# Pairing strands with a jockey element polymerase

An exposed β-strand poses a double problem: its backbone needs hydrogen-bond partners, while the greasy side chains beside it need shelter from water. Here a 65-residue minibinder meets such a site on the RNA-directed DNA polymerase of the mobile element jockey, from Plakobranchus ocellatus, possibly just one domain of it. All structures and binding outcomes here are computed predictions, not assay results.

Target: MATARTGVRNLLLYALDVAVLLIRNGTRFSEIDLKTGLHAAAATINLEKTLTVCSLYLPPNSQVSKLSLAELFEQLPKPFLVLGDFNAHSPAWGDSRRDGRGRMLEEFIAENDFILLNS

Starting binder: MIAIIFEDDGIIYAFAAPADYNVEEFDEEEAEAEAEEESDEDDGIRIKGPKLDGDPNLILLMRRR

Co-folded model of the target and the binder:
């Protein structure tokens, strides 16, 4: 049974801070013990085939590099899906402007064969 | 930021919401009805889910291999 306020609900509330995964009760999953300074939580969902999911939050004024993102994502079994608040601005995901983090993330996505699911 | 994950009928539903989203208002049946296919034809894994609202900072990235 989960602990009270910081405990789990819907089977487990992962990363009770700024990057949270809520996984419905009854879903089979395995938590990943991430080694990172980033605010992230990750788990592998065990269906007929497996999918890793990762919740990620990048604070707006933090210095985040391609290397730190790469080091995080290397820990995720493939295939994986990242759901993130990157605090990054780019027309590639519907913003009217592009800032430096947005440009870095565009480059990172292209360099690493990610599929951007935002339409 | 809050990622909400569930599976129904072999489809993974994945929704990204801002940290102040009231998760008690999340309705799985309504979300399934509004969900759009997010993955290209990957025979093994089907993913559906919109961003929960129009926040452009909520980004969904997929890596197949």
């Amino acid at each position: 049974m989960a602990t009270a306020r910081t405990g789990v609900r819907n089977l487990l509330l992962y990363a009770l801070d700024v990057a949270v995964l809520l996984i419905r009760n009854g879903t089979r999953f395995s938590e990943i013990d991430l080694k990172t300074g980033l605010h992230a939580a990750a788990a592998t969902i065990n269906l007929e085939k497996t999918l890793t999911v990762c919740s990620l939050y990048l604070p707006p004024n933090s210095q985040v590099s391609k290397l730190s993102l790469a080091e995080l994502f290397e820990q995720l079994p493939k295939p994986f899906l990242v759901l993130g608040d990157f605090n990054a601005h780019s027309p590639a995901w519907g913003d009217s402007r592009r800032d430096g983090r947005g440009r870095m993330l565009e480059e990172f996505i292209a360099e690493n064969d990610f599929i951007l699911l935002n339409s | 930021m809050i990622a909400i994950i569930f599976e129904d009928d072999g489809i993974i539903y994945a929704f990204a919401a801002p940290a102040d989203y009231n998760v008690e208002e999340f309705d799985e049946e309504e979300a399934e009805a509004e969900a759009e296919e997010e993955s290209d034809e990957d025979d093994g894994i089907r993913i559906k889910g919109p961003k929960l609202d129009g926040d452009p900072n909520l980004i969904l990235l997929m890596r197949r291999r």

Swaps are always in the binder, and each round builds on the running best.

## Round 1: Ile47 to Phe, Leu60 to Asp, Leu61 to His

Q: What happens to binding with these swaps?

A: It probably deteriorates sharply, and no reliable pose emerges. Ile47 originally rests on target Leu51 and Leu81, Leu60 on target Leu117, and Leu61 on target Ile109 and Leu116. Polar replacements may suit these oily surfaces poorly.

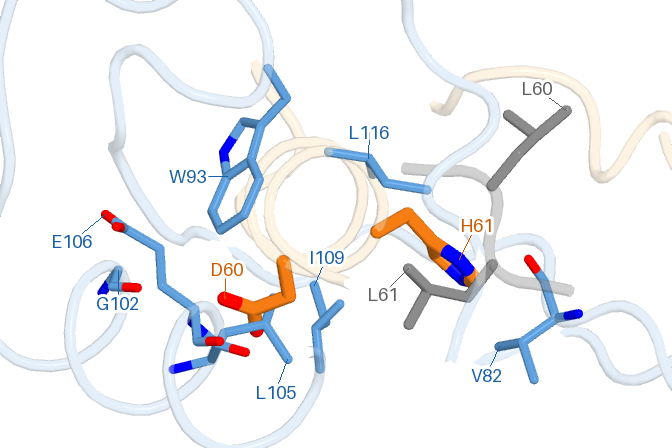
Leu61 to His and Leu60 to Asp, overlaid on the earlier pose near target Ile109 and Leu116, with old side chains gray, new ones orange and target residues blue. Only one of the repeated predictions is pictured each time, with dashes for its possible hydrogen bonds; some don't hold up in repeat predictions, and the text doesn't count them.

## Round 2: Gly49 to Val

Q: Good idea or bad idea for binding?

A: Good idea: predicted affinity rises, making this the running best. Glycine has no steady contact, while valine grazes target Leu117. So light a touch explains little; valine's preference for strands may also help.

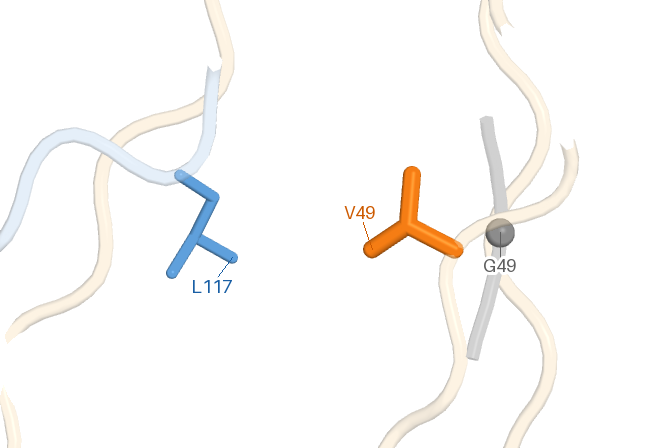
Gly49 to Val beside target Leu117.

## Round 3: Met1 to Trp, Ile59 to Phe, Arg65 to Trp

Q: Would this variant, if built, beat the running best?

A: Probably not; it would fall far short. Trp1 newly reaches target Tyr57, Phe59 adds target Leu105 and Leu116, and position 65 stays marginal. However, Ala16 and Glu38 lose their packing, so the rings may disturb the wider fit.

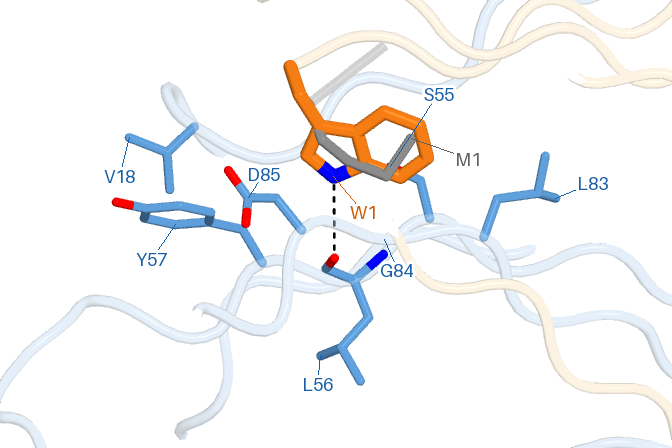
Met1 to Trp near target Leu56, Tyr57 and Leu83.

## Round 4: Glu38 to Tyr, Ile47 to Val, Leu61 to Tyr

Q: How does binding respond to these swaps?

A: It probably improves, and all three carry forward. Tyr38 still meets target Leu117, while Val47 loosens against target Leu51. Position 61 leaves target Ile109 and Leu116 for Pro79, Leu81, Ile115 and Leu117, switching its backbone partner from Val82 to Ile115.

The binder's last strand apparently slips by one residue, with Leu58 and Leu60 inheriting the former sites of 59 and 61. No swap earns sole credit.

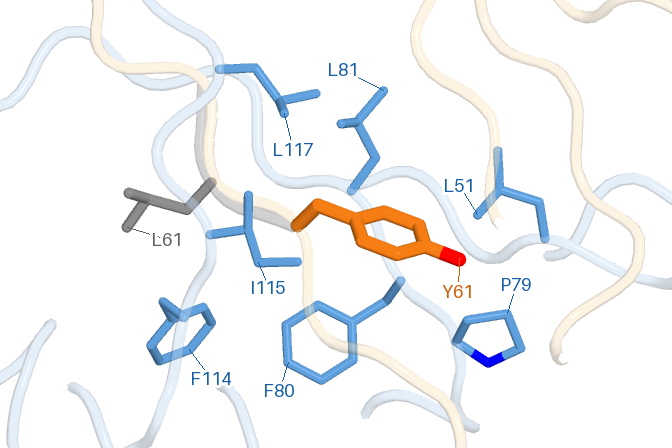
Leu61 to Tyr among target Pro79, Leu81, Ile115 and Leu117.

## Round 5: Ala16 to Gly, Glu36 to Val, Leu58 to Arg

Q: Are these a good idea for binding?

A: Bad idea: predicted binding plunges, with no dependable pose. In the running best, Ala16 touches target Leu83, Glu36 skims target Ser119, and Leu58 nestles against target Phe86 and Trp93. Burying arginine's charge there may be costly.

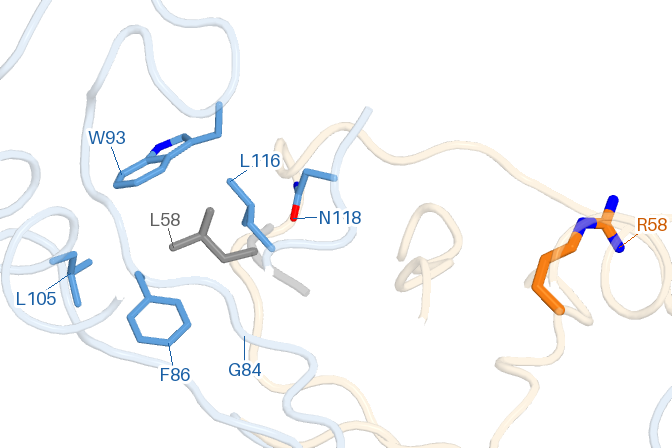
Leu58 to Arg, overlaid on the earlier pose near target Phe86 and Trp93.

## Round 6: Ile45 to Val, Pro50 to Ser, Asn57 to Gln

Q: Would this version outdo the running best?

A: Most likely, yes, so it takes over. Position 45 remains peripheral and 50 has no steady contact. Gln57 keeps a backbone hydrogen bond to target Asn118 but stops packing against target Gly84 and Asp85. Elsewhere, Val49 and Leu58 gain target Leu117 and Leu116, respectively. Removing proline may let its strand settle.

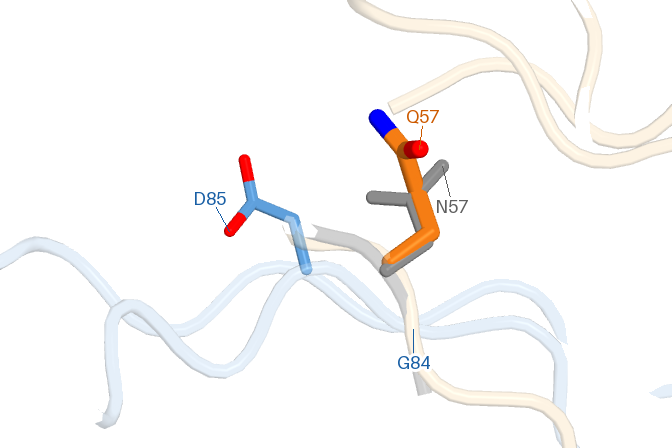
Asn57 to Gln near target Gly84 and Asp85.

## Round 7: Phe15 to Tyr

Q: What does this swap do to binding?

A: Binding probably stays level, and Phe15 remains. Either ring only brushes target Leu83, so the added hydroxyl seems to have little to do.

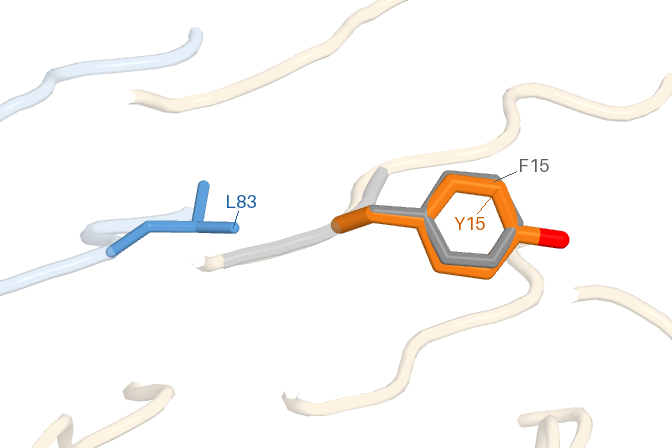
Phe15 to Tyr beside target Leu83.

## Round 8: Ile5 to Leu, Leu58 to Ala, Leu60 to Tyr

Q: Good or bad for binding?

A: Bad; predicted affinity drops steeply and the pose becomes uncertain. Ile5 normally fits against target Ile23, Ile45 and Val53, and Leu60 against target Phe86, Ile109, Phe114 and Leu116. Tyrosine may crowd that pocket, while alanine may underfill Leu58's.

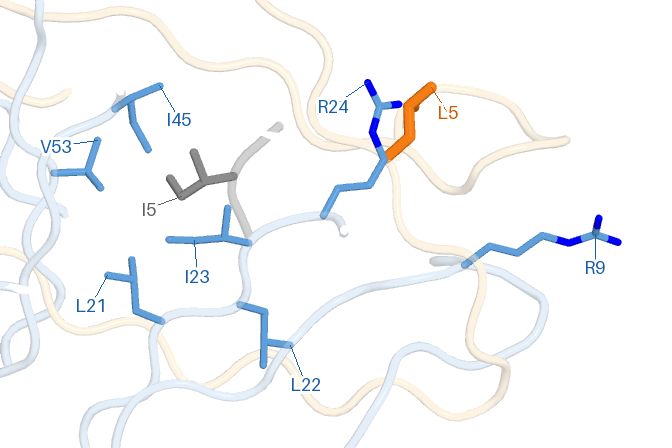
Ile5 to Leu, overlaid on the earlier pose near target Ile23, Ile45 and Val53.

## Round 9: Ala3 to Gln

Q: Is this variant predicted to bind better than the running best?

A: No; it would probably fall short. Glutamine keeps alanine's contacts, adds target Leu21 and hydrogen-bonds to the backbone of target Cys54. Yet Met1, Tyr38 and Val49 each lose a contact, suggesting that the longer side chain nudges the binder aside.

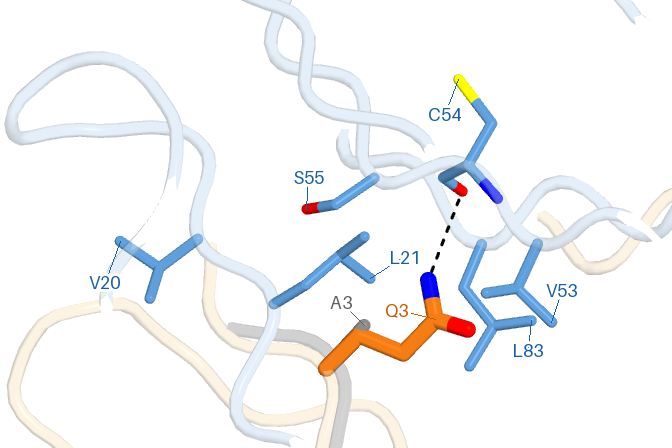
Ala3 to Gln near target Leu21, Cys54 and Leu83.

## Round 10: Ile5 to Gln, Ile59 to Thr, Arg63 to Asp

Q: What becomes of binding here?

A: It probably deteriorates badly, leaving no trustworthy pose. All three original residues cover hydrophobic groups, including target Val53 for Ile5, Leu81 and Leu117 for Ile59, and Ile115 for Arg63. The replacements likely offer poorer cover.

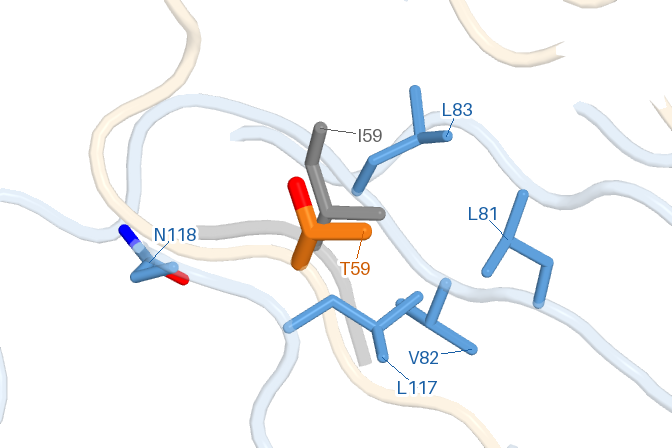
Ile59 to Thr near target Leu81 and Leu117.

## Round 11: Gly10 to Asp, Leu58 to Trp, Leu60 to Tyr

Q: Is this trio a good idea?

A: Bad idea: predicted binding falls heavily, without a convincing pose. Gly10 merely skirts target Leu47, but both leucines lie against target Phe86 and Leu116, where two aromatic rings may not fit.

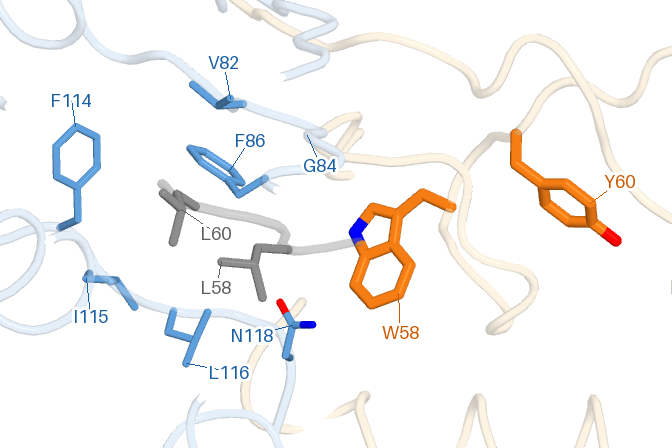
Leu60 to Tyr and Leu58 to Trp, overlaid on the earlier pose near target Phe86 and Leu116.

## Round 12: Phe6 to Leu, Glu7 to Ile, Glu24 to Arg

Q: If built, would this overtake the running best?

A: Probably not, by a wide margin. Position 6 stops packing on target Arg24, position 7 loses its backbone bond to that arginine, and position 24 still has no steady contact. The binder shifts, unpairing Met1 from target Val18 and Val20.

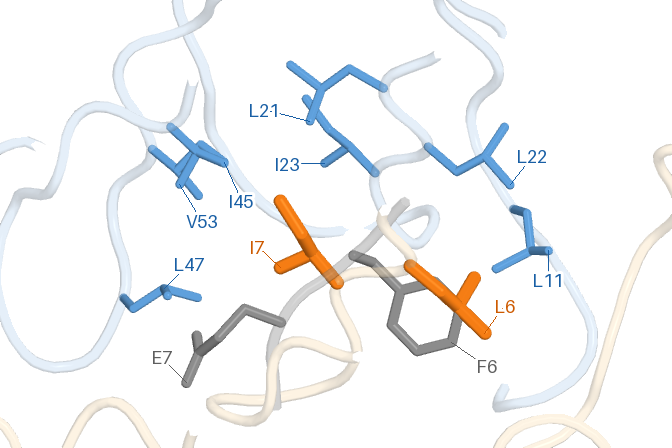
Glu7 to Ile and Phe6 to Leu near target Leu22 and Leu47, with the old binder overlaid on the new pose.

## Round 13: Ile4 to Ala, Glu24 to Ser, Glu28 to Asn

Q: Where does binding go with these swaps?

A: It probably deteriorates. Ala4 hardly reaches target Leu22, which isoleucine covers, and neutral Asn28 forfeits the salt bridge to target Arg24. Either loss could matter; position 24 remains uninvolved.

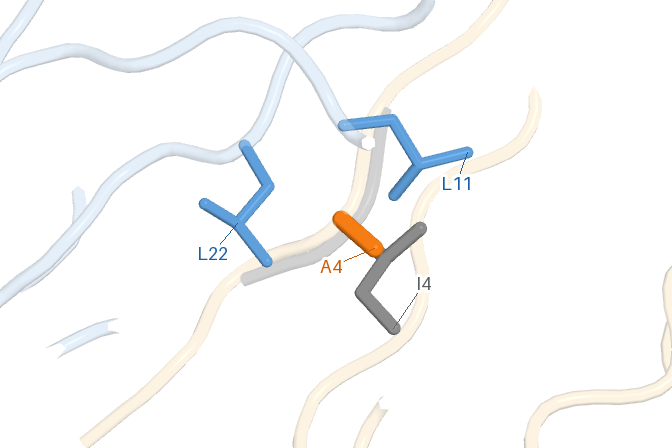
Ile4 to Ala near target Leu11 and Leu22.

## Round 14: Ala3 to Arg, Phe26 to Lys, Asp43 to Glu

Q: Good move or bad for binding?

A: Bad; predicted affinity drops a long way. Arg3 adds target Leu21 and Ser55, but Met1 loses its hold on target Ser55, Leu56 and Leu83, again suggesting crowding. Glu43 lets go of target Pro79, and position 26 has no steady contact either way.

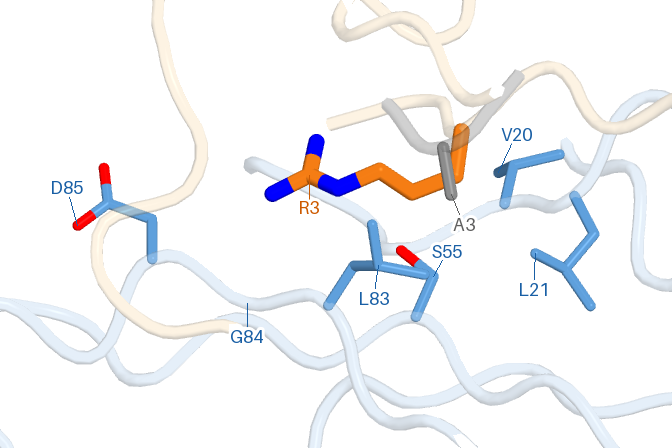
Ala3 to Arg near target Leu21, Ser55 and Leu83.

## Round 15: Phe6 to Leu, Gln57 to Val, Tyr61 to Ile

Q: Would this combination beat the running best?

A: Probably not; it would trail far behind. In a shifted pose, Leu6 trades target Arg24 for Ile45, and Val57 loses the bond to target Asn118. Ile61 only grazes target Leu81 and Ile115, perhaps lacking tyrosine's breadth.

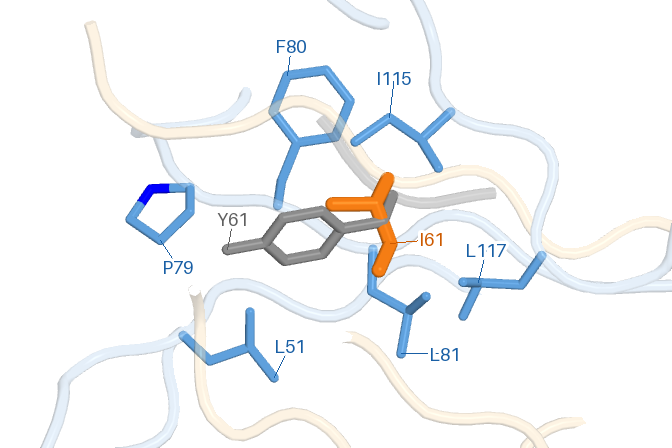
Tyr61 to Ile among target Pro79, Leu81, Ile115 and Leu117.

## Round 16: Phe6 to Leu, Glu7 to Gln, Ile59 to Leu

Q: What happens to binding with this set?

A: It probably deteriorates greatly. Leu59 keeps its backbone bonds while trading target Leu81 for Leu83. Positions 6 and 7 release target Arg24, the binder moves, and Met1 comes unpaired. Phe6 to Leu repeatedly accompanies such shifts, but is never tested alone.

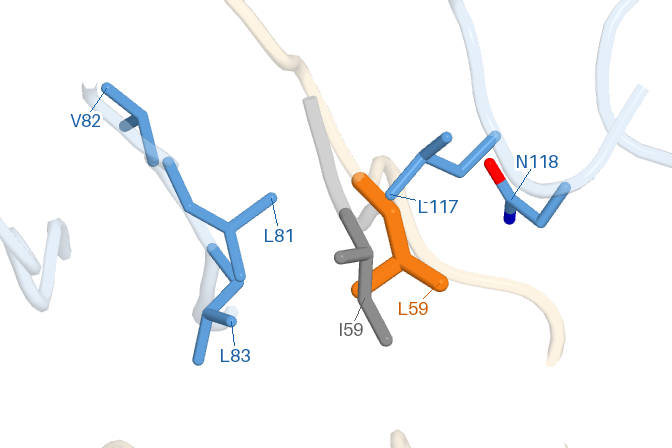
Ile59 to Leu near target Leu81, Leu83 and Leu117.

## What this target wants

The overall best comes from round 6 and is predicted to bind far better than the start, with a confidently modelled interface. It carries Tyr38, Val45, Val47, Val49, Ser50, Gln57 and Tyr61.

Final binder: MIAIIFEDDGIIYAFAAPADYNVEEFDEEEAEAEAEEYSDEDDGVRVKVSKLDGDPQLILYMRRR

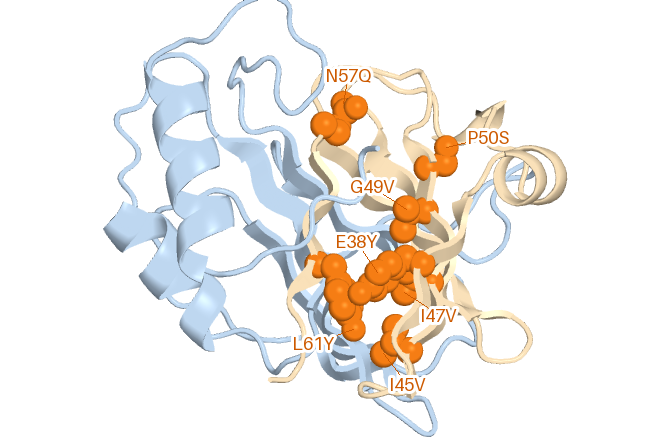
The final complex, with the target pale blue, the binder pale orange and changed side chains as orange spheres.

The predictions favor two binder strands anchored by backbone hydrogen bonds. The first pairs with target Val18 to Arg24, using small Ala3 and hydrophobic Met1, Ile4 and Ile5, while Phe6, Glu7 and nearby Glu28 engage target Arg24. The other runs between target Phe80 to Gly84 and Ile115 to Asn118. It favors medium aliphatic side chains at 58 to 60 and a broad tyrosine at 61, with Tyr38 and Val49 helping to cover target Leu117.

The predictions argue against long side chains at 3, polar groups at 5, and charge or aromatic bulk at 58 and 60. Most of that advice rests on combined swaps; only Val49's benefit, Gln3's cost and Tyr15's neutrality are computed in isolation.